# Minibinder mutations against a Planctomycetota archease

Target, archease from a Planctomycetota bacterium: MCPMKQKPYRLISHTADIGVRVRGGTLKELFANAAFAMFDLLTDVSEVRHAKSLKIRVIAADLDELMVTWLGELLYKFEVGKTVFSAFKVLEVDNDHLVASVKGEKFAPARHEVVHAIKAVTYHQLKVHKTREGWATTIIFDV

Starting binder, 70 residues: MSREEREAALRLLDREEAYLRRLIDYYYRLFQANVGSGSEIEREAFILFQRARYGYWRVQRLKAYIRRQQ

This is the structural model for those sequences.
Amino acid sequence: MCPMKQKPYRLISHTADIGVRVRGGTLKELFANAAFAMFDLLTDVSEVRHAKSLKIRVIAADLDELMVTWLGELLYKFEVGKTVFSAFKVLEVDNDHLVASVKGEKFAPARHEVVHAIKAVTYHQLKVHKTREGWATTIIFDV
Amino acid sequence: MSREEREAALRLLDREEAYLRRLIDYYYRLFQANVGSGSEIEREAFILFQRARYGYWRVQRLKAYIRRQQ
């Protein structure tokens, strides 16, 4: 087992809010890595089993809104359905739509600790943009 | 655009910003009050909260653009 696998995001230490810088070689990878980062901040994703799978479909006006809508939909399912996710596969993504398959399980207080109580994904400093190596954005969470 | 036109546009956007901030707060509270109910209000409040946040961000960007005009 290799416990040293590098995480696909980097924490940003500013003010009382919590944030990450996320990268991906493709747009699909960027959106998958963003979802991973959010849930890893929320809980320890290494403690989340792949007991069930869901298909997620979202639409938006542009990539920045699409990112917030994508993460917001997952947060909605955590808040309403008490489901934590740890595997994210983006099947389709373009400027105005995303389809993904996500895996996780029902939240279990005996195994899952809420580390950060994320209230919302904000647009603060959010800009999905191309880089030399792919795609990147900053994401700031309201906690 | 003239200075006077720019200032008038910014005043209108300030009013829209304040309205959107109130909508954001209202719809978030409505969503939280209805989490777990399974009602149409639960989902609708969440959607409207998200749309109000998007609108607020768009207003902020437009204000920044206008401030940079000569």
């Amino acid at each position: 087992m290799c416990p040293m696998k590098q995480k696909p995001y980097r924490l940003i230490s500013h003010t009382a809010d919590i944030g990450v810088r996320v990268r991906g070689g493709t747009l699909k990878e960027l959106f998958a890595n963003a979802a991973f980062a959010m849930f890893d901040l929320l809980t320890d994703v290494s403690e989340v089993r792949h007991a069930k799978s869901l298909k997620i479909r979202v639409i938006a006006a542009d990539l920045d809104e699409l990112m917030v809508t994508w993460l917001g939909e997952l947060l909605y399912k955590f808040e309403v359905g008490k489901t934590v996710f740890s595997a994210f596969k983006v099947l389709e993504v373009d400027n105005d739509h995303l389809v993904a398959s996500v895996k996780g399980e029902k939240f279990a207080p005996a195994r899952h600790e809420v580390v950060h109580a994320i209230k919302a994904v904000t647009y603060h400093q959010l800009k999905v943009h191309k880089t030399r190596e792919g795609w990147a954005t900053t994401i700031i969470f309201d906690v | 655009m003239s200075r006077e036109e720019r200032e008038a546009a910014l005043r209108l956007l300030d009013r829209e910003e304040a309205y959107l901030r109130r909508l954001i707060d209202y719809y978030y509270r409505l969503f939280q009050a209805n989490v777990g109910s399974g009602s149409e209000i639960e989902r609708e409040a969440f959607i409207l909260f998200q749309r109000a946040r998007y609108g607020y961000w768009r207003v902020q960007r437009l204000k920044a653009y206008i401030r940079r005009q000569q």

The site combines a helical face of the target, running from E65 to V80, with strand residues K119 to T122 and D142 and loop residues Y123 to Q125. The binder meets it mainly with its second helix, helped by Y28 and F31 on its first. All structures here are predicted, and every outcome comes from scoring those models, not from measurement.

Each mutant is compared with the parent, the best design so far. Residues belong to the binder unless assigned to the target.

## 1. F31Y/E42A/R43L/Q50T

F31, E42 and R43 surround target Y76. F31 and E42 also touch target V80, E42 hydrogen-bonds to target Y76, and R43 forms a salt bridge with target E73. Q50 grazes target V68 and G72.

The mutant is far inferior by the score and has no reliable pose. Removing both charged side chains probably undermines this cluster, though no single mutation can be blamed.

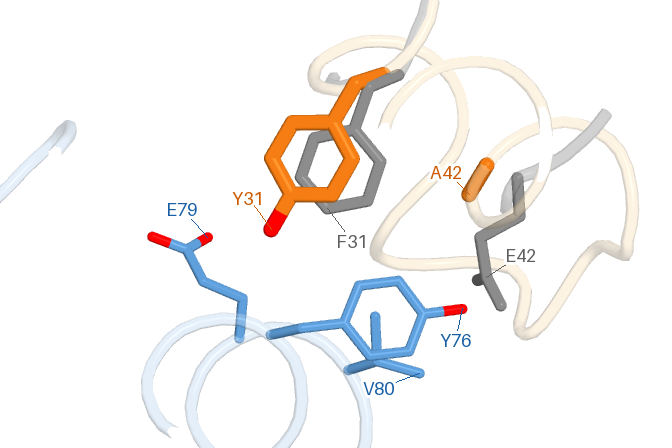
F31Y and E42A overlaid on the parent's pose near target Y76, E79 and V80, with old side chains gray, new ones orange and target residues blue. In every panel, a dashed line is a polar contact in that particular model; the discussion ignores those that don't recur across predictions.

## 2. Y54I

On the second helix, Y54 hydrogen-bonds to target D62 and rests against target E65 and Y123.

Y54I is predicted to weaken binding, and its placement becomes uncertain. Isoleucine lacks tyrosine's reach and hydroxyl, which this parent may depend on.

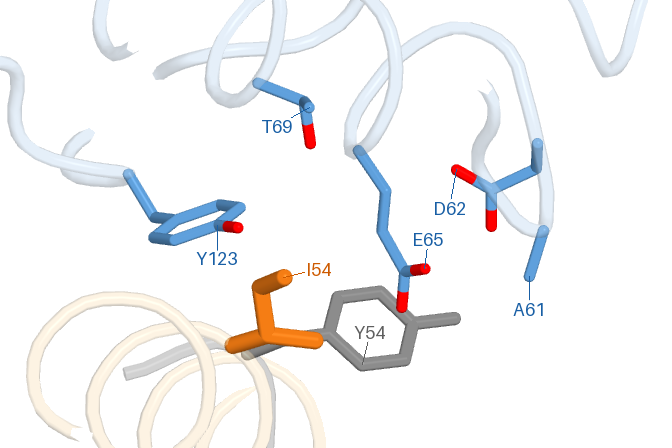
Y54I beside target D62, E65 and Y123.

## 3. E40I

E40, early in the second helix, has no consistent target contact.

The mutation is predicted to strengthen binding and is carried forward. I40 also stays clear of the target, so contacts do not explain the gain.

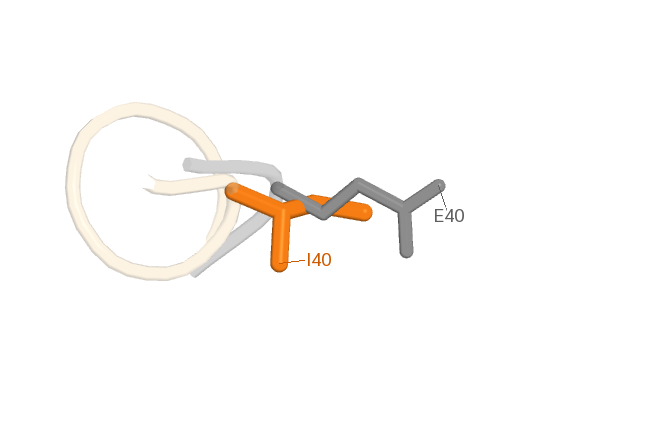
E40I, with no target residue near enough to draw.

## 4. F31L/R43S/F49Y/K63Q

F31 lies against target Y76, E79 and V80, R43 pairs with target E73, and F49 covers target A120. K63 makes no lasting contact.

By the score this mutant is far inferior, with no dependable pose. Losing both an aromatic ring and a salt bridge around target Y76 is a plausible cause, but the other mutations may contribute.

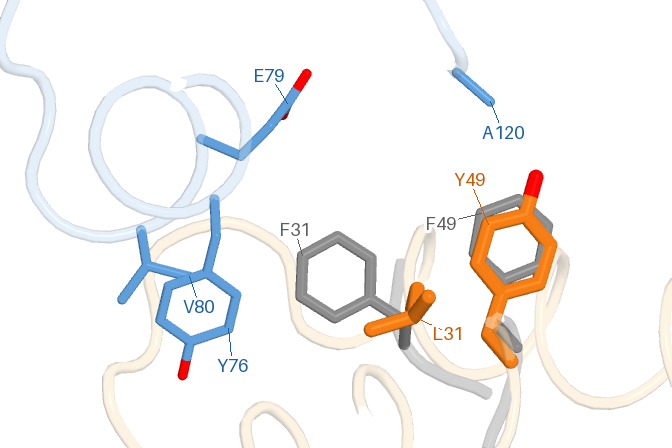
F31L and F49Y overlaid on the parent's pose near target Y76, E79, V80 and A120.

## 5. Q32N/R43K

Q32, on the first helix, only brushes target E79. R43 reaches target E73 while leaning on target Y76.

The pair is predicted to weaken binding sharply, and the binder cannot be placed confidently. Lysine keeps the charge but lacks arginine's flat guanidinium group, which may suit both acid and ring. Q32N remains a possible cause.

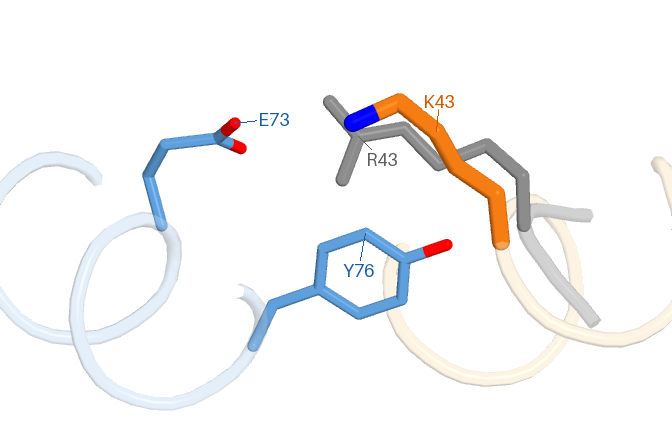
R43K beside target E73 and Y76.

## 6. R61N

R61, late in the second helix, has no regular partner on the target.

Predicted binding is essentially unchanged, and the parent stays. N61 finds no partner either. Elsewhere, R43 comes near the like-charged target K77 without evident cost.

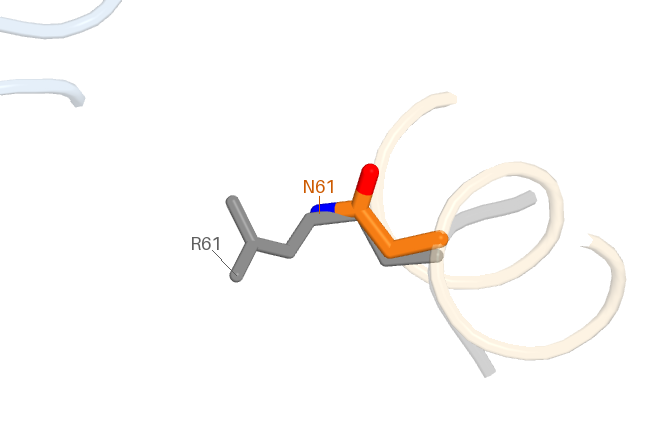
R61N, with no target residue within drawing range.

## 7. R67F

R67 sits near the binder's C-terminus and holds no steady contact.

The mutant is level with the parent by the score and is not kept. F67 gains no stable contact, so the ring apparently has nothing to cover.

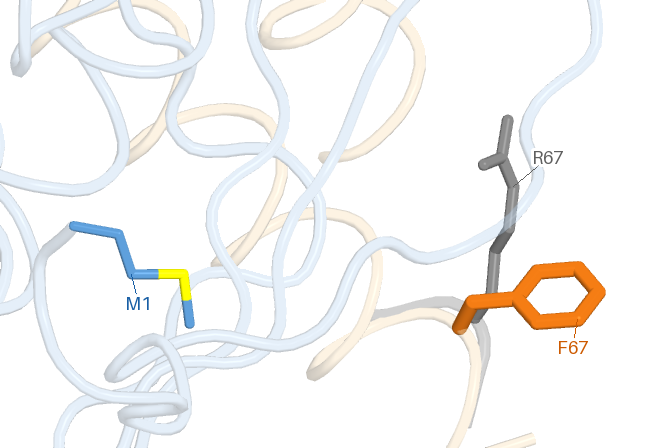
R67F with target M1.

## 8. F46W/R61N

F46 rests on target G72 and Y76, while R61 is unengaged.

This mutant is superior by the score and becomes the parent. W46 keeps those contacts, adds target L75 and hydrogen-bonds to the backbone of target G72. Glycine leaves room for a large ring, and indole supplies an NH donor. Because R61N alone was neutral, F46W probably provides the gain.

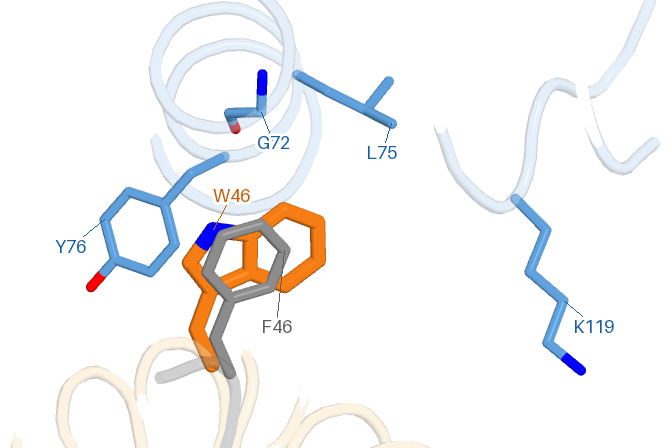
F46W among target G72, L75, Y76 and K119.

## 9. Q32R/Y54I

Q32 skims target E79, and Y54 packs against target E65 and Y123.

Together the mutations are predicted to weaken binding, so the parent stays. I54 keeps both neighbors, and salt bridges appear from R32 to target E79 and from R58 to target E65. However, W46 loses its backbone hydrogen bond. The new charge pairs may not make up for a poorer fit.

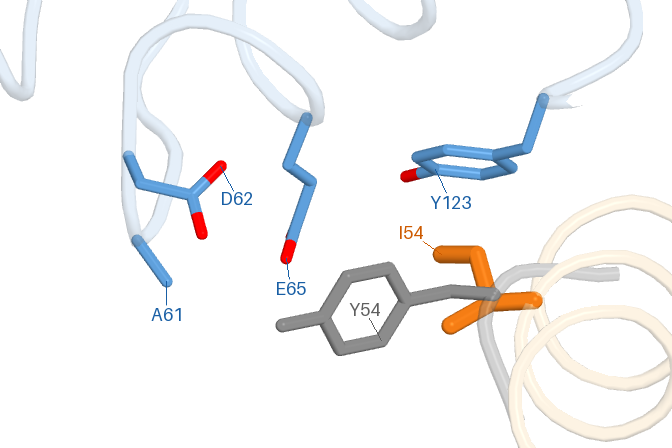
Y54I near target A61, D62, E65 and Y123.

## 10. R53Y/Y54I/W57G/R58K

These positions cluster on the second helix. R53 touches target A120, Y54 meets target E65 and Y123, and W57 leans on target Y123. R58 has no steady contact.

The mutant is superior by the score, and all four mutations carry forward. Y53 spreads over target A120, T122 and D142, hydrogen-bonding to the last. I54 adds target V68, while G57 makes only glancing contact. K58 forms a salt bridge with target E65 and packs against target Y123. Elsewhere, Q50 bonds to the backbone of target V68, and R21 approaches the like-charged target K119.

Y54I was in two inferior mutants, so its effect seems to depend on its neighbors. Removing the bulky W57 may let this stretch repack.

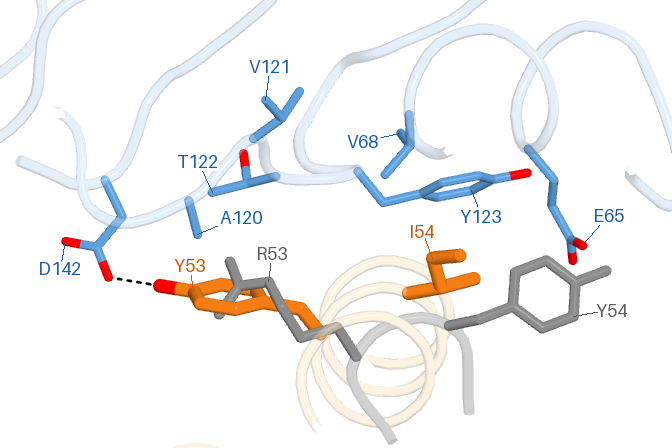
R53Y and Y54I with target E65, V68, A120, T122, Y123 and D142.

## 11. F31V/K58V

F31 covers target Y76, E79 and V80. At the site's other end, K58 engages target E65 and Y123.

A large weakening of binding is predicted, and no trustworthy pose emerges. Valine is short, uncharged and less favorable in helices, so both ends may lose their hold.

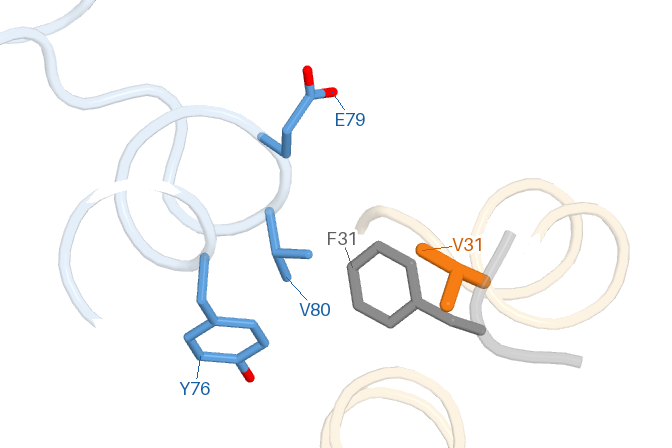
F31V facing target Y76, E79 and V80.

## 12. W46F/Y53R

W46 bonds to the backbone of target G72 and touches target L75 and Y76. Y53 lies across target A120, T122 and D142.

Restoring the starting residues is inferior by the score. F46 loses the hydrogen bond and target L75, while R53 gains a salt bridge with target D142 but leaves target T122. Q50's backbone bond also disappears. Broad ring packing seems worth more than the charge pair, though the two reversions cannot be separated.

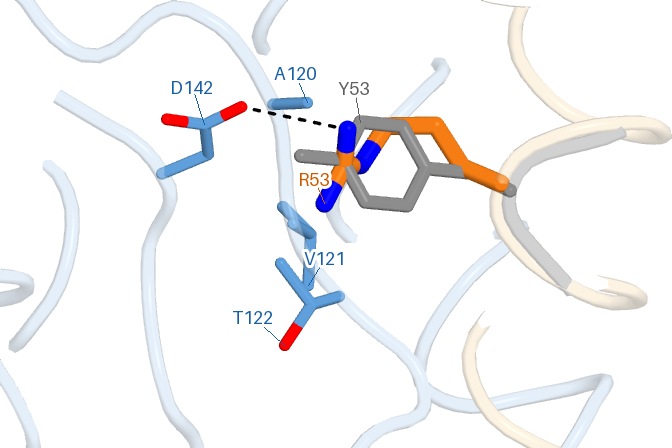
Y53R over target A120, T122 and D142.

## 13. E16A/V35L/Q50V/A64D

V35, in the loop between the helices, grazes target E79, and Q50 hydrogen-bonds to the backbone of target V68. E16 and A64 have no consistent contacts.

The set is predicted to strengthen binding and becomes the parent. L35 reaches the hydrophobic target V80, and D64 hydrogen-bonds to target H124. V50 gives up the backbone bond, and A16 stays unengaged. Elsewhere, R21 pairs with target D142, W46 touches target E79 and F49 touches target K119. Extending the interface at both ends may explain the gain, but no mutation is isolated.

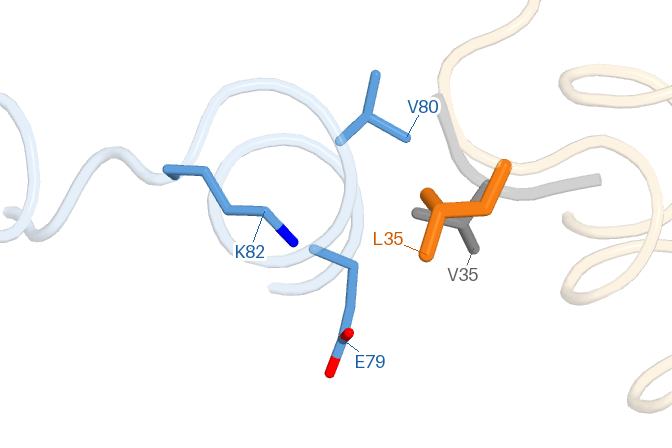
V35L near target E79, V80 and K82.

## 14. G55A/Y56L

G55 and Y56 lie midway along the second helix, neither in steady contact with the target.

By the score the mutant is superior, and both mutations are kept. Neither new residue gains a contact, while R21 loses both its salt bridge with target D142 and its proximity to target K119. Alanine and leucine favor helices, so the benefit may come from a steadier binder.

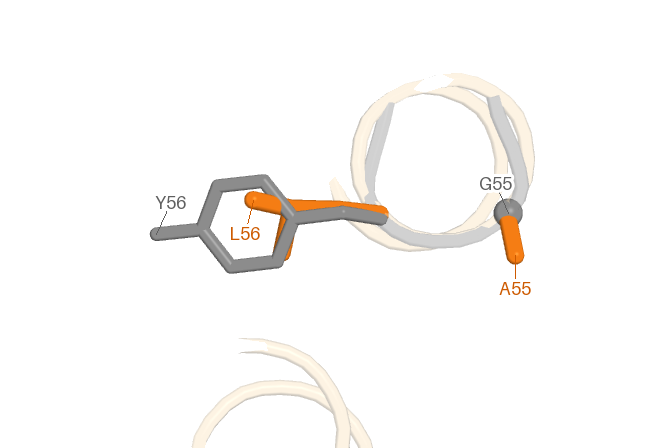
G55A and Y56L, with no target residue close enough to show.

## 15. W46F/N61I

W46 bonds to the backbone of target G72 and packs against target L75, Y76 and E79. N61 now touches target H124 and hydrogen-bonds to the backbone of target Q125.

These mutations are predicted to weaken binding. F46 retains much of the packing and I61 meets target Y123, but neither side chain can hydrogen-bond. Losing those backbone bonds is the likely cost.

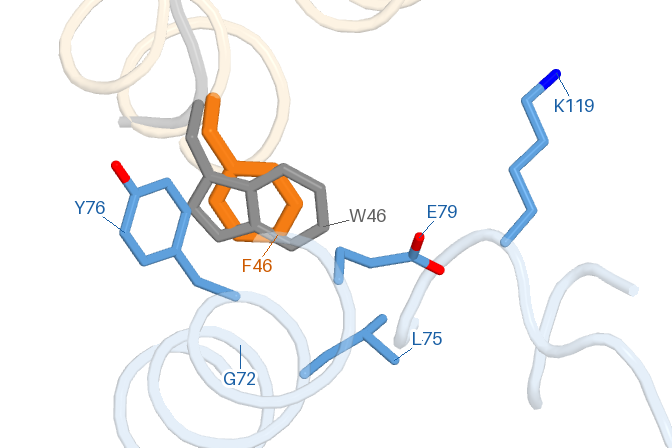
W46F among target G72, L75, Y76 and E79.

## 16. K58S

K58 pairs with target E65 and lies along target Y123.

The mutant is inferior by the score. S58 loses the salt bridge and scarcely reaches the ring. This single mutation suggests that the position benefits from length and positive charge.

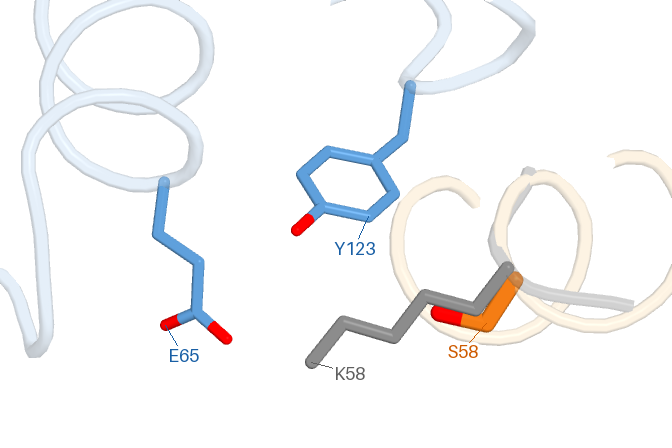
K58S beside target E65 and Y123.

## 17. F31L/F49G/Y53R/I54F

F31 covers target Y76, E79 and V80, and F49 covers target K119 and A120. Y53 spans target A120, T122 and D142, while I54 fits against target E65, V68 and Y123.

Predicted binding weakens greatly, and the pose is unresolved. Stripping aromatic rings from both the helical and strand patches probably removes too much packing, and F54 may crowd its neighbors.

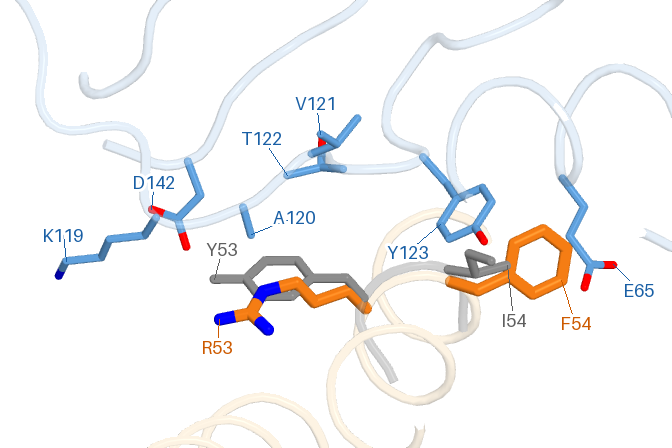
Y53R and I54F near target E65, A120, T122, Y123 and D142.

## The resulting design

The best design is mutant 14, which accumulates the mutations of mutants 3, 8, 10, 13 and 14. It is far superior to the start by the score, and its interface is confidently predicted.

Final sequence: MSREEREAALRLLDRAEAYLRRLIDYYYRLFQANLGSGSIIEREAWILFVRAYIALGKVQNLKDYIRRQQ

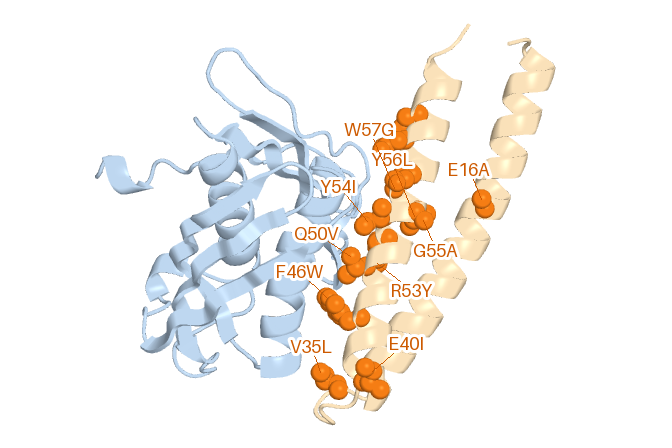
The final complex, with the target pale blue, the binder pale orange and side chains that differ from the start as orange spheres.

## What this target wants

On the target's helical face, the predictions favor tryptophan at binder position 46, packing on target L75 and Y76 and bonding to the backbone of target G72. Around it, F31 and L35 cover target V80, E42 hydrogen-bonds to target Y76, and R43 pairs with target E73. Every mutant altering F31 or R43 is far inferior, although each also carries other mutations.

Over the strands, the models favor aromatic rings: Y28 and F49 against target K119, and Y53 across target A120 and T122, with its hydroxyl at target D142. Near target E65 and Y123, they favor a long cation at 58 and accept I54 in the company of Y53, G57 and K58. Polar N61 and D64, with packing from Q60, engage the target's H124–Q125 loop. Helix-favoring residues at 55 and 56 appear to help indirectly.

The predictions argue against shortening K58, introducing Y54I alone, dropping the backbone hydrogen bonds of W46 and N61, or giving up aromatic packing for an extra salt bridge.